# Side chain by side chain: a minibinder for an actinomycete surface protein

The target was a cell surface protein from Actinomycetes, or possibly one domain of it: MAITPNGTRAYVTNIGDNTVSVIDTATNTVIGAPIPVGGAPIGVAITPNGTRAYVTNNGDNTVSVIDTATNTVIGAPIPVGATPQGVAITPNGTRAYVTNAGDNTVSVIDTATDTIVDATIAVGNFPNAVAITPDGTRAYVTNRFNDTVSVIAIDQCLGSLCIDFGSLTGSGSGAGSTFS

The starting design was a 74-residue minibinder: SGLSDEELKEKANEYAAKGAEEAEKKSKETGEPKTIDRIYYYADKRLREDLENNPELYREIKRKLALKFFELLQ

A model of the two together, with the target as the first chain:
Amino acid sequence: MAITPNGTRAYVTNIGDNTVSVIDTATNTVIGAPIPVGGAPIGVAITPNGTRAYVTNNGDNTVSVIDTATNTVIGAPIPVGATPQGVAITPNGTRAYVTNAGDNTVSVIDTATDTIVDATIAVGNFPNAVAITPDGTRAYVTNRFNDTVSVIAIDQCLGSLCIDFGSLTGSGSGAGSTFS
Amino acid sequence: SGLSDEELKEKANEYAAKGAEEAEKKSKETGEPKTIDRIYYYADKRLREDLENNPELYREIKRKLALKFFELLQ
């Protein structure tokens, strides 16, 4: 589940129903009908400006994007890797990081275009959770099957120029260190 | 799709059984625990390998497999 930055709404995945419910946090009541998403939704993250929610569809290997003003899905589902679970959004709102537990990778979504950015990032075995530092410089990924944590360096962008450590050499440096 | 809802569910059950066999084998070989999420991981991996050239059928069966897995975990 995720709570909007202003604290007024909670977005809750209903795994068995393939929907997301919206809760008014002042009254603890459900707002409207459940929002249809993809199969077996697990993770949800909300952009820092509160306008979009990103939902991992574990059963479809996609991400759905919800417009929080209308509580409707916008656009086509975004293809990611196998068995997506965790999702986190950078503090500046420009990137979403998705753990692909079935592929042992992380996908990176450009939130302005809702498309995958660059090559996927290799991590440990069965990555299930991701969190991003408040300064936006690191993502931490738990690898459930090895009991380790991968650390991903997050690209720093200046205007349209982004330096992606993983893309500069075609491998490696964007992929985090792994520790137990 | 080319398969009925019942045929897709039957395929998902077959792949769940294959995942359970692989999880058992890995447990005996390496000592890793035979857990439901490991069974699902091996089932999906085998399904992806078997259907690499038929991504639409993979997605249909995967959806049934995922629902089966999460229903068992309730």

The site consisted mostly of target loops. From the binder's second helix, D37, R38 and Y41 gathered around a patch formed by the target's F126, R144 and F145, while Y40, D44 and R48 reached target N58, T83 and D103, respectively. From the third helix, Y58, K62 and R63 met the target's G59 to N61 stretch, and F70 lay against target I15 and I42.

All structures and shifts in binding described here were calculated from modelled complexes, and none was measured. Each mutant was built on and compared with the best design so far, called the reference.

1. The first mutant combined Y to F at position 41 with D to E at position 44, and was predicted to diminish binding. In the reference, Y41 rested against target G102, F126 and F145, and D44 hydrogen-bonded to target T83. One substitution removed a hydroxyl and the other lengthened an acidic side chain. No reliable pose emerged, and their effects could not be separated.

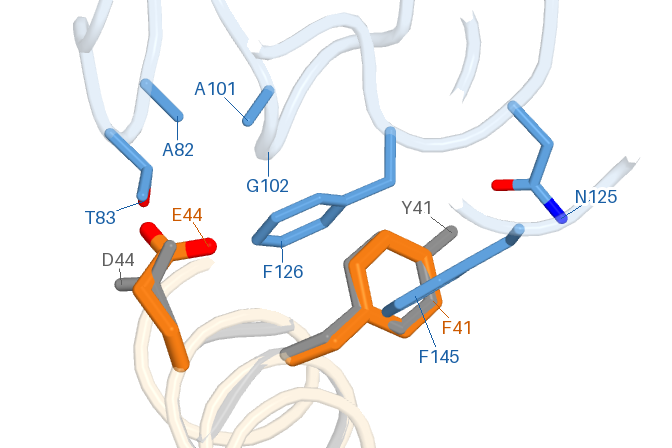
Y to F at position 41 and D to E at position 44, laid onto the reference pose, with old side chains in gray, new ones in orange and target residues, including T83, F126 and F145, in blue. Dashes in these pictures mark polar contacts in a single prediction; the description keeps to bonds found in a majority of the models.

2. R to L at position 38 was predicted to diminish binding sharply. This second-helix arginine had leaned on target F145 and hydrogen-bonded to its backbone. A leucine side chain offers a nonpolar surface but no hydrogen-bond donor, which may be why the mutant could not be placed with confidence.

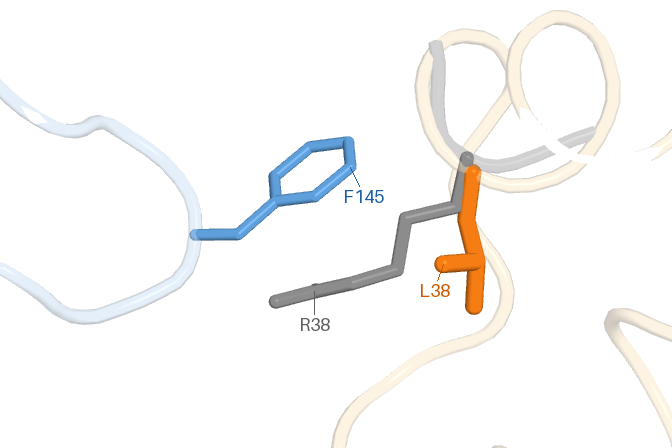
R to L at position 38, overlaid on the reference pose beside target F145.

3. F to S at position 70 was predicted to diminish binding greatly. The ring had reached from the third helix to cover target I15, A40, I42 and N58, a largely hydrophobic patch. Serine was probably too small and polar to do the same, and the mutant's position on the target was uncertain.

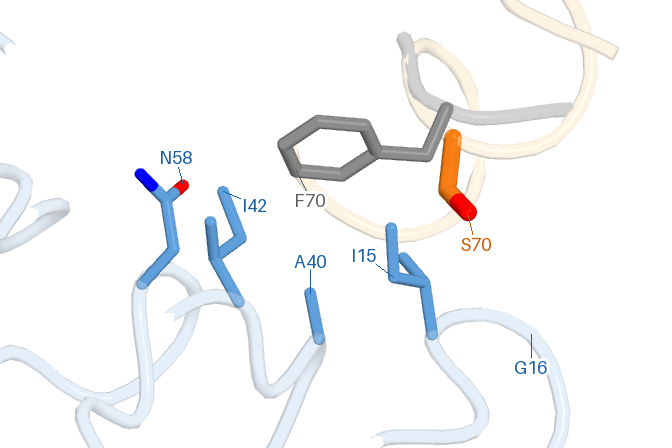
F to S at position 70, laid onto the reference pose near target I15, A40, I42 and N58.

4. Changing R to Y at position 63 was predicted to diminish binding. Tyrosine kept the arginine's contact with target G39 and added packing and a hydrogen bond with target N18, while binder Y40 gained a contact with target T83. The salt bridge to target D60 was gone, however, and the new contacts apparently did not repay that loss.

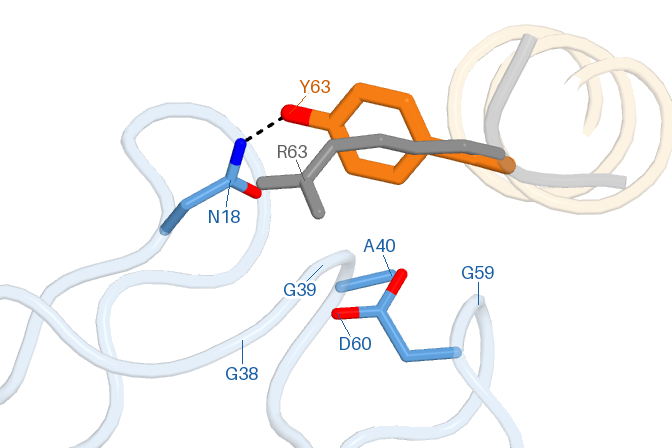
R to Y at position 63, with target N18, G39 and D60.

5. K to F at position 62 was predicted to diminish binding. The lysine had lain along target G59 and donated a hydrogen bond to target T83. A rigid ring with no donor may have been a poor match for these polar loops, though there was no dependable pose to confirm it.

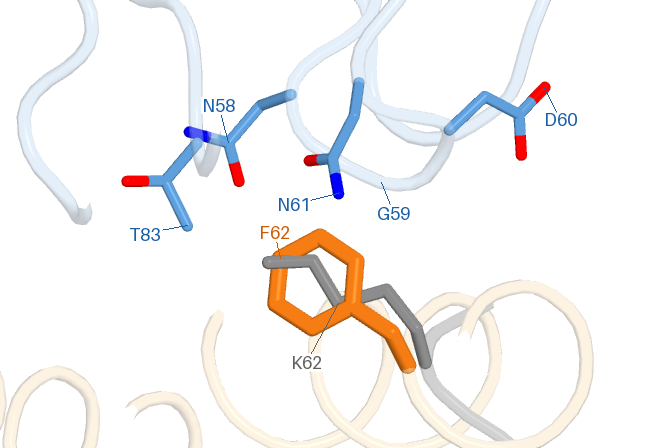
K to F at position 62, among target N58, G59, D60, N61 and T83.

6. K to S at position 62 was predicted to boost binding substantially. Serine gave up the hydrogen bond to target T83, but stayed against target G59 and bonded to its backbone. Elsewhere, binder D37 gained packing against target F126 and R144, as did binder Y40 against T83. Binder D44 lost its hydrogen bond to T83, and binder F70 its contact with target A40. The short side chain may have let the helices settle differently. This mutant became the reference.

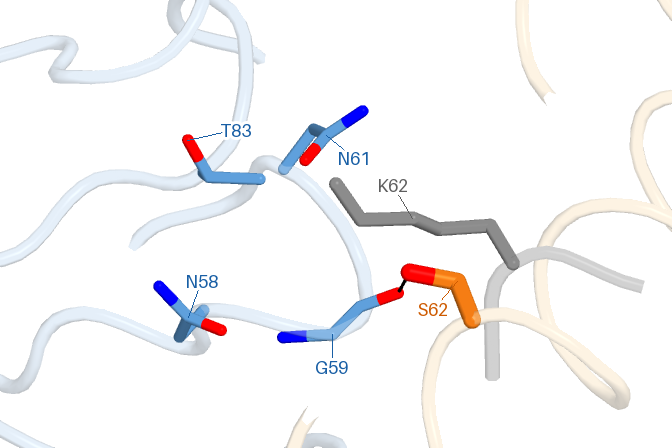
K to S at position 62, with target N58, G59, N61 and T83.

7. With R to E at position 59, predicted binding diminished steeply. This third-helix arginine had touched target D60 in the reference. Reversing its charge would put one carboxylate beside another, so repulsion was a plausible cause, although the mutant's complex was too uncertain to show it.

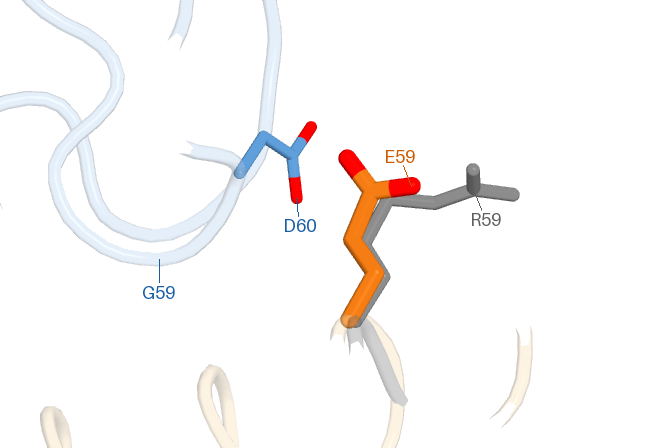
R to E at position 59, overlaid on the reference pose by target G59 and D60.

8. R to E at position 63 was predicted to diminish binding severely. Like the earlier tyrosine, glutamate touched target G39 and hydrogen-bonded to target N18. It also set a negative charge close to target D60, the arginine's former salt-bridge partner. Turning attraction into repulsion likely added to the cost.

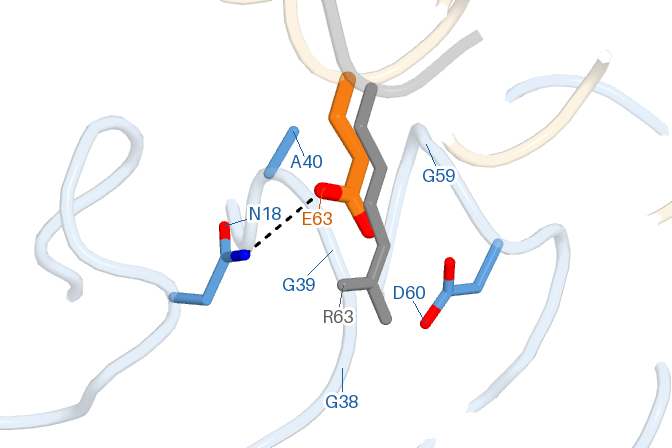
R to E at position 63, near target N18, G39 and D60.

9. The mutant carrying D to Y at position 37 was predicted to diminish binding by a wide margin. D37 had nestled against target F126, R144 and F145, forming a salt bridge with R144. An aromatic ring might seem suited to two phenylalanines, but it brought extra bulk and no charge, and no trustworthy pose was found.

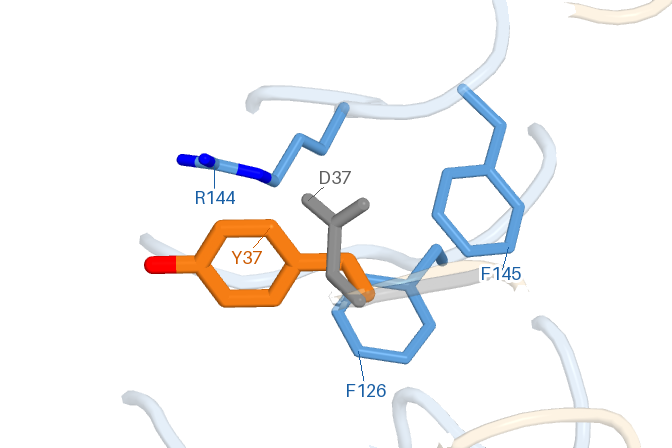
D to Y at position 37, laid onto the reference pose with target F126, R144 and F145.

10. D to L at position 44 was predicted to diminish binding heavily, and left the binder's placement unclear. In this reference D44 only pressed against target T83, so a lost hydrogen bond to that residue could not explain the drop. The spot may simply have favored a small, polar side chain.

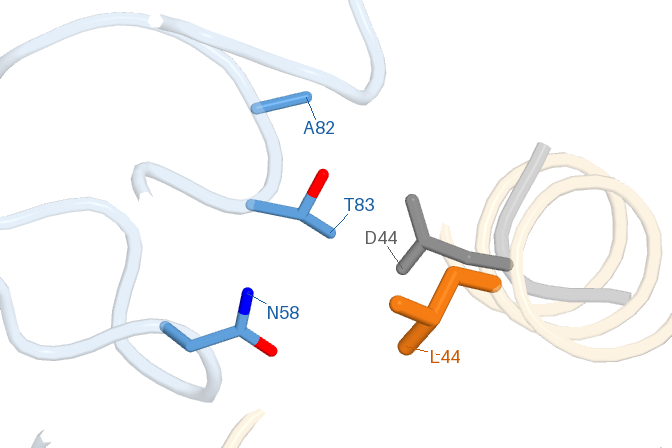
D to L at position 44, beside target N58, A82 and T83.

11. D to V at position 37 was predicted to diminish binding drastically, with no convincing pose. Valine is much closer to aspartate in size than tyrosine is, yet it fared badly too. Neither could form the salt bridge with target R144, suggesting that the missing charge was their shared problem.

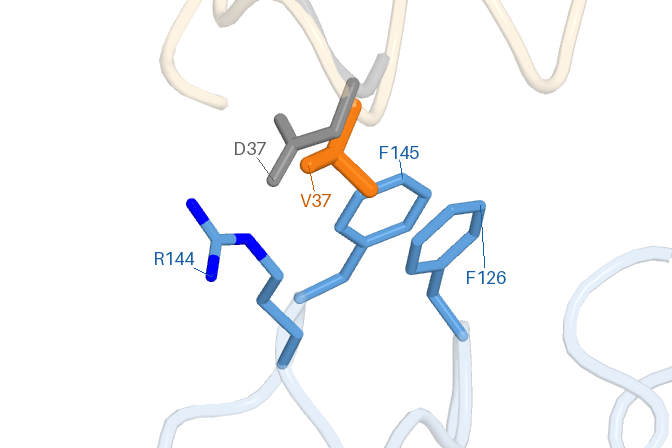
D to V at position 37, overlaid on the reference pose near target F126, R144 and F145.

12. S to E at position 62 was predicted to diminish binding strongly. Serine's hydroxyl had bonded to the backbone of target G59. Glutamate is longer, normally cannot donate a hydrogen bond, and would bring negative charge near target D60. Any of these could have contributed, but the mutant could not be reliably positioned.

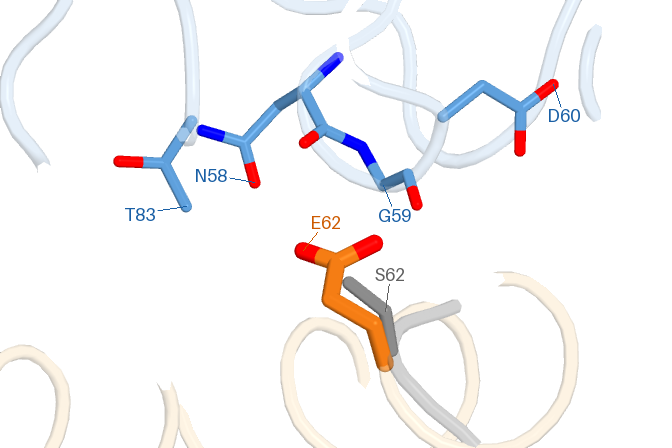
S to E at position 62, laid onto the reference pose among target N58, G59, D60 and T83.

13. A to L at position 16 was predicted to boost binding. Neither side chain made a lasting contact with the target from this spot in the first helix, but binder Y40 and F69 both gained packing against target F126. The larger leucine may have acted indirectly, by adjusting how the binder's helices fitted together. The new reference carried L16 and S62.

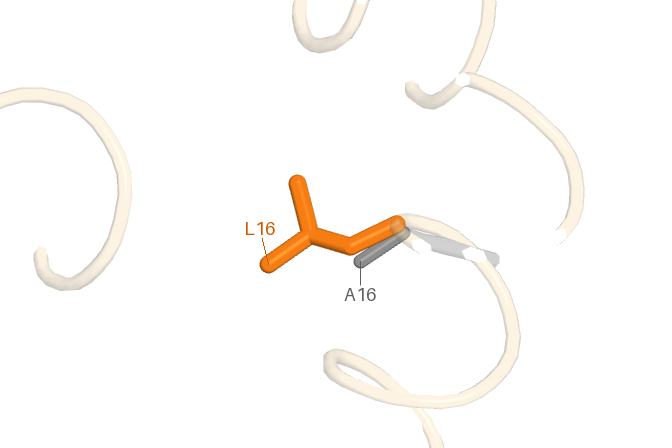
A to L at position 16, with no target residue near enough to be drawn.

14. D to E at position 50 was predicted to leave binding essentially unchanged. Neither acid engaged the target consistently from this part of the second helix, and the charge stayed the same. The reference kept D50.

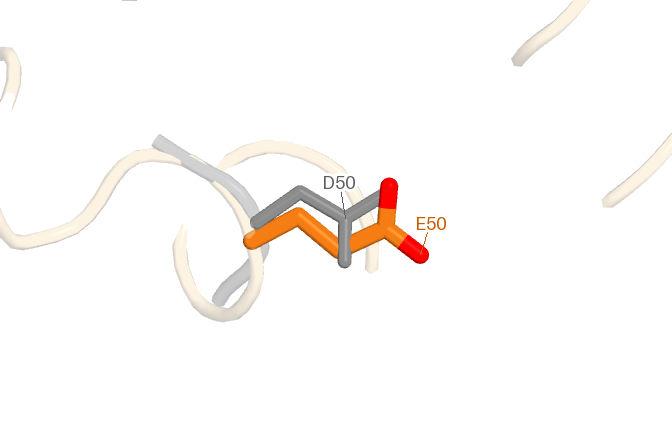
D to E at position 50, with no target residue within drawing range.

15. Together, A to E at position 20 and S to K at position 62 were predicted to boost binding. Position 20, in the first helix, had no persistent target contact before or after. The restored K62 stayed against target G59 and traded serine's backbone bond for one to target T83. Binder D44 went from packing against T83 to hydrogen-bonding with it, and binder F70 gained contact with target N58, while binder Y40 and F69 lost theirs with target F126.

These contacts did not explain why the pair helped when serine had earlier outdone lysine. Neither substitution was tested alone on this reference, so neither could take the credit. Both were carried forward.

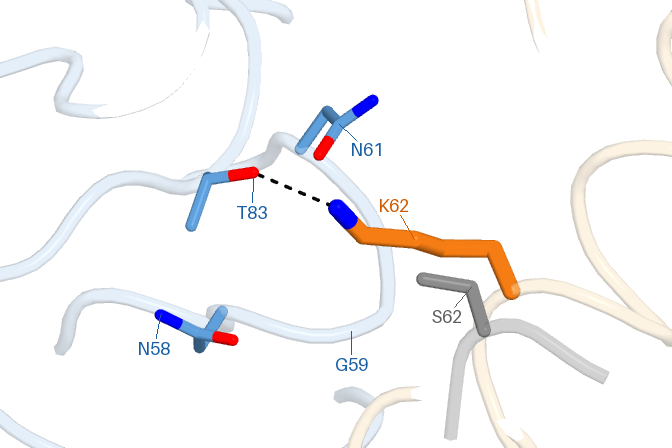
S to K at position 62, with target N58, G59, N61 and T83.

16. R to V at position 63 was predicted to diminish binding markedly. Where arginine had reached target G39 and paired with target D60, the short, neutral valine only grazed target G59, and the binder shifted on the site. As with tyrosine and glutamate, losing the salt bridge was a likely cause.

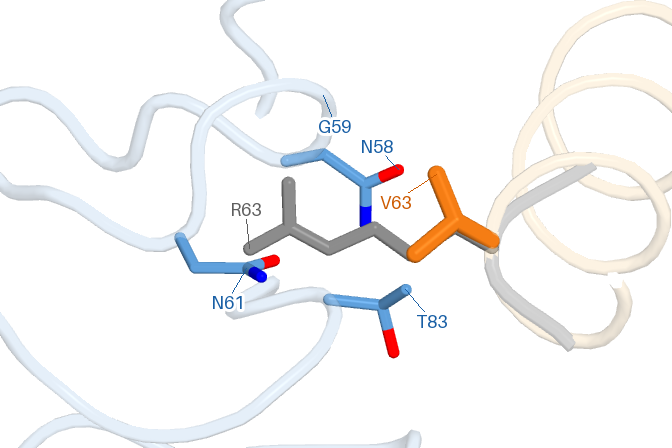
R to V at position 63, with the old binder laid onto the new pose near target N58, G59, N61 and T83.

The best design overall was mutant 15: SGLSDEELKEKANEYLAKGEEEAEKKSKETGEPKTIDRIYYYADKRLREDLENNPELYREIKRKLALKFFELLQ

Its interface was modelled with confidence, and it was predicted to bind far better than the starting design. Because position 62 had returned to lysine, it differed only by A to L at position 16 and A to E at position 20, neither in steady contact with the target. It kept nearly all the original contacts, while binder D37, Y40 and Y41 added ones to target F126, T83 and N104, respectively.

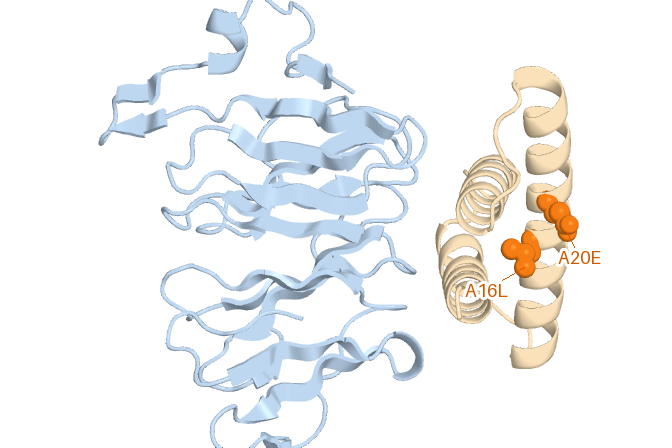
The whole final complex, with the target in pale blue, the binder in pale orange and side chains that differ from the start as orange spheres.

For this target, the predictions favored matched charges: an aspartate at binder position 37 for target R144, and arginines at 59 and 63 near target D60. They also favored an arginine at 38 to bond with the backbone of target F145, and a large hydrophobic side chain, here phenylalanine, at 70 over target I15 and I42. Position 62 did best with serine or lysine, both hydrogen-bond donors, and position 44 with aspartate beside target T83. Binder Y40, Y41, R48 and Y58 completed the interface, although none was tested alone.

The changes to avoid, by these predictions, were acids facing target D60, uncharged replacements for the salt bridges at 37 and 63, nonpolar side chains at 38, 44 and 62, and a small polar one at 70. With the contact residues in place, the first helix offered room to boost predicted binding indirectly.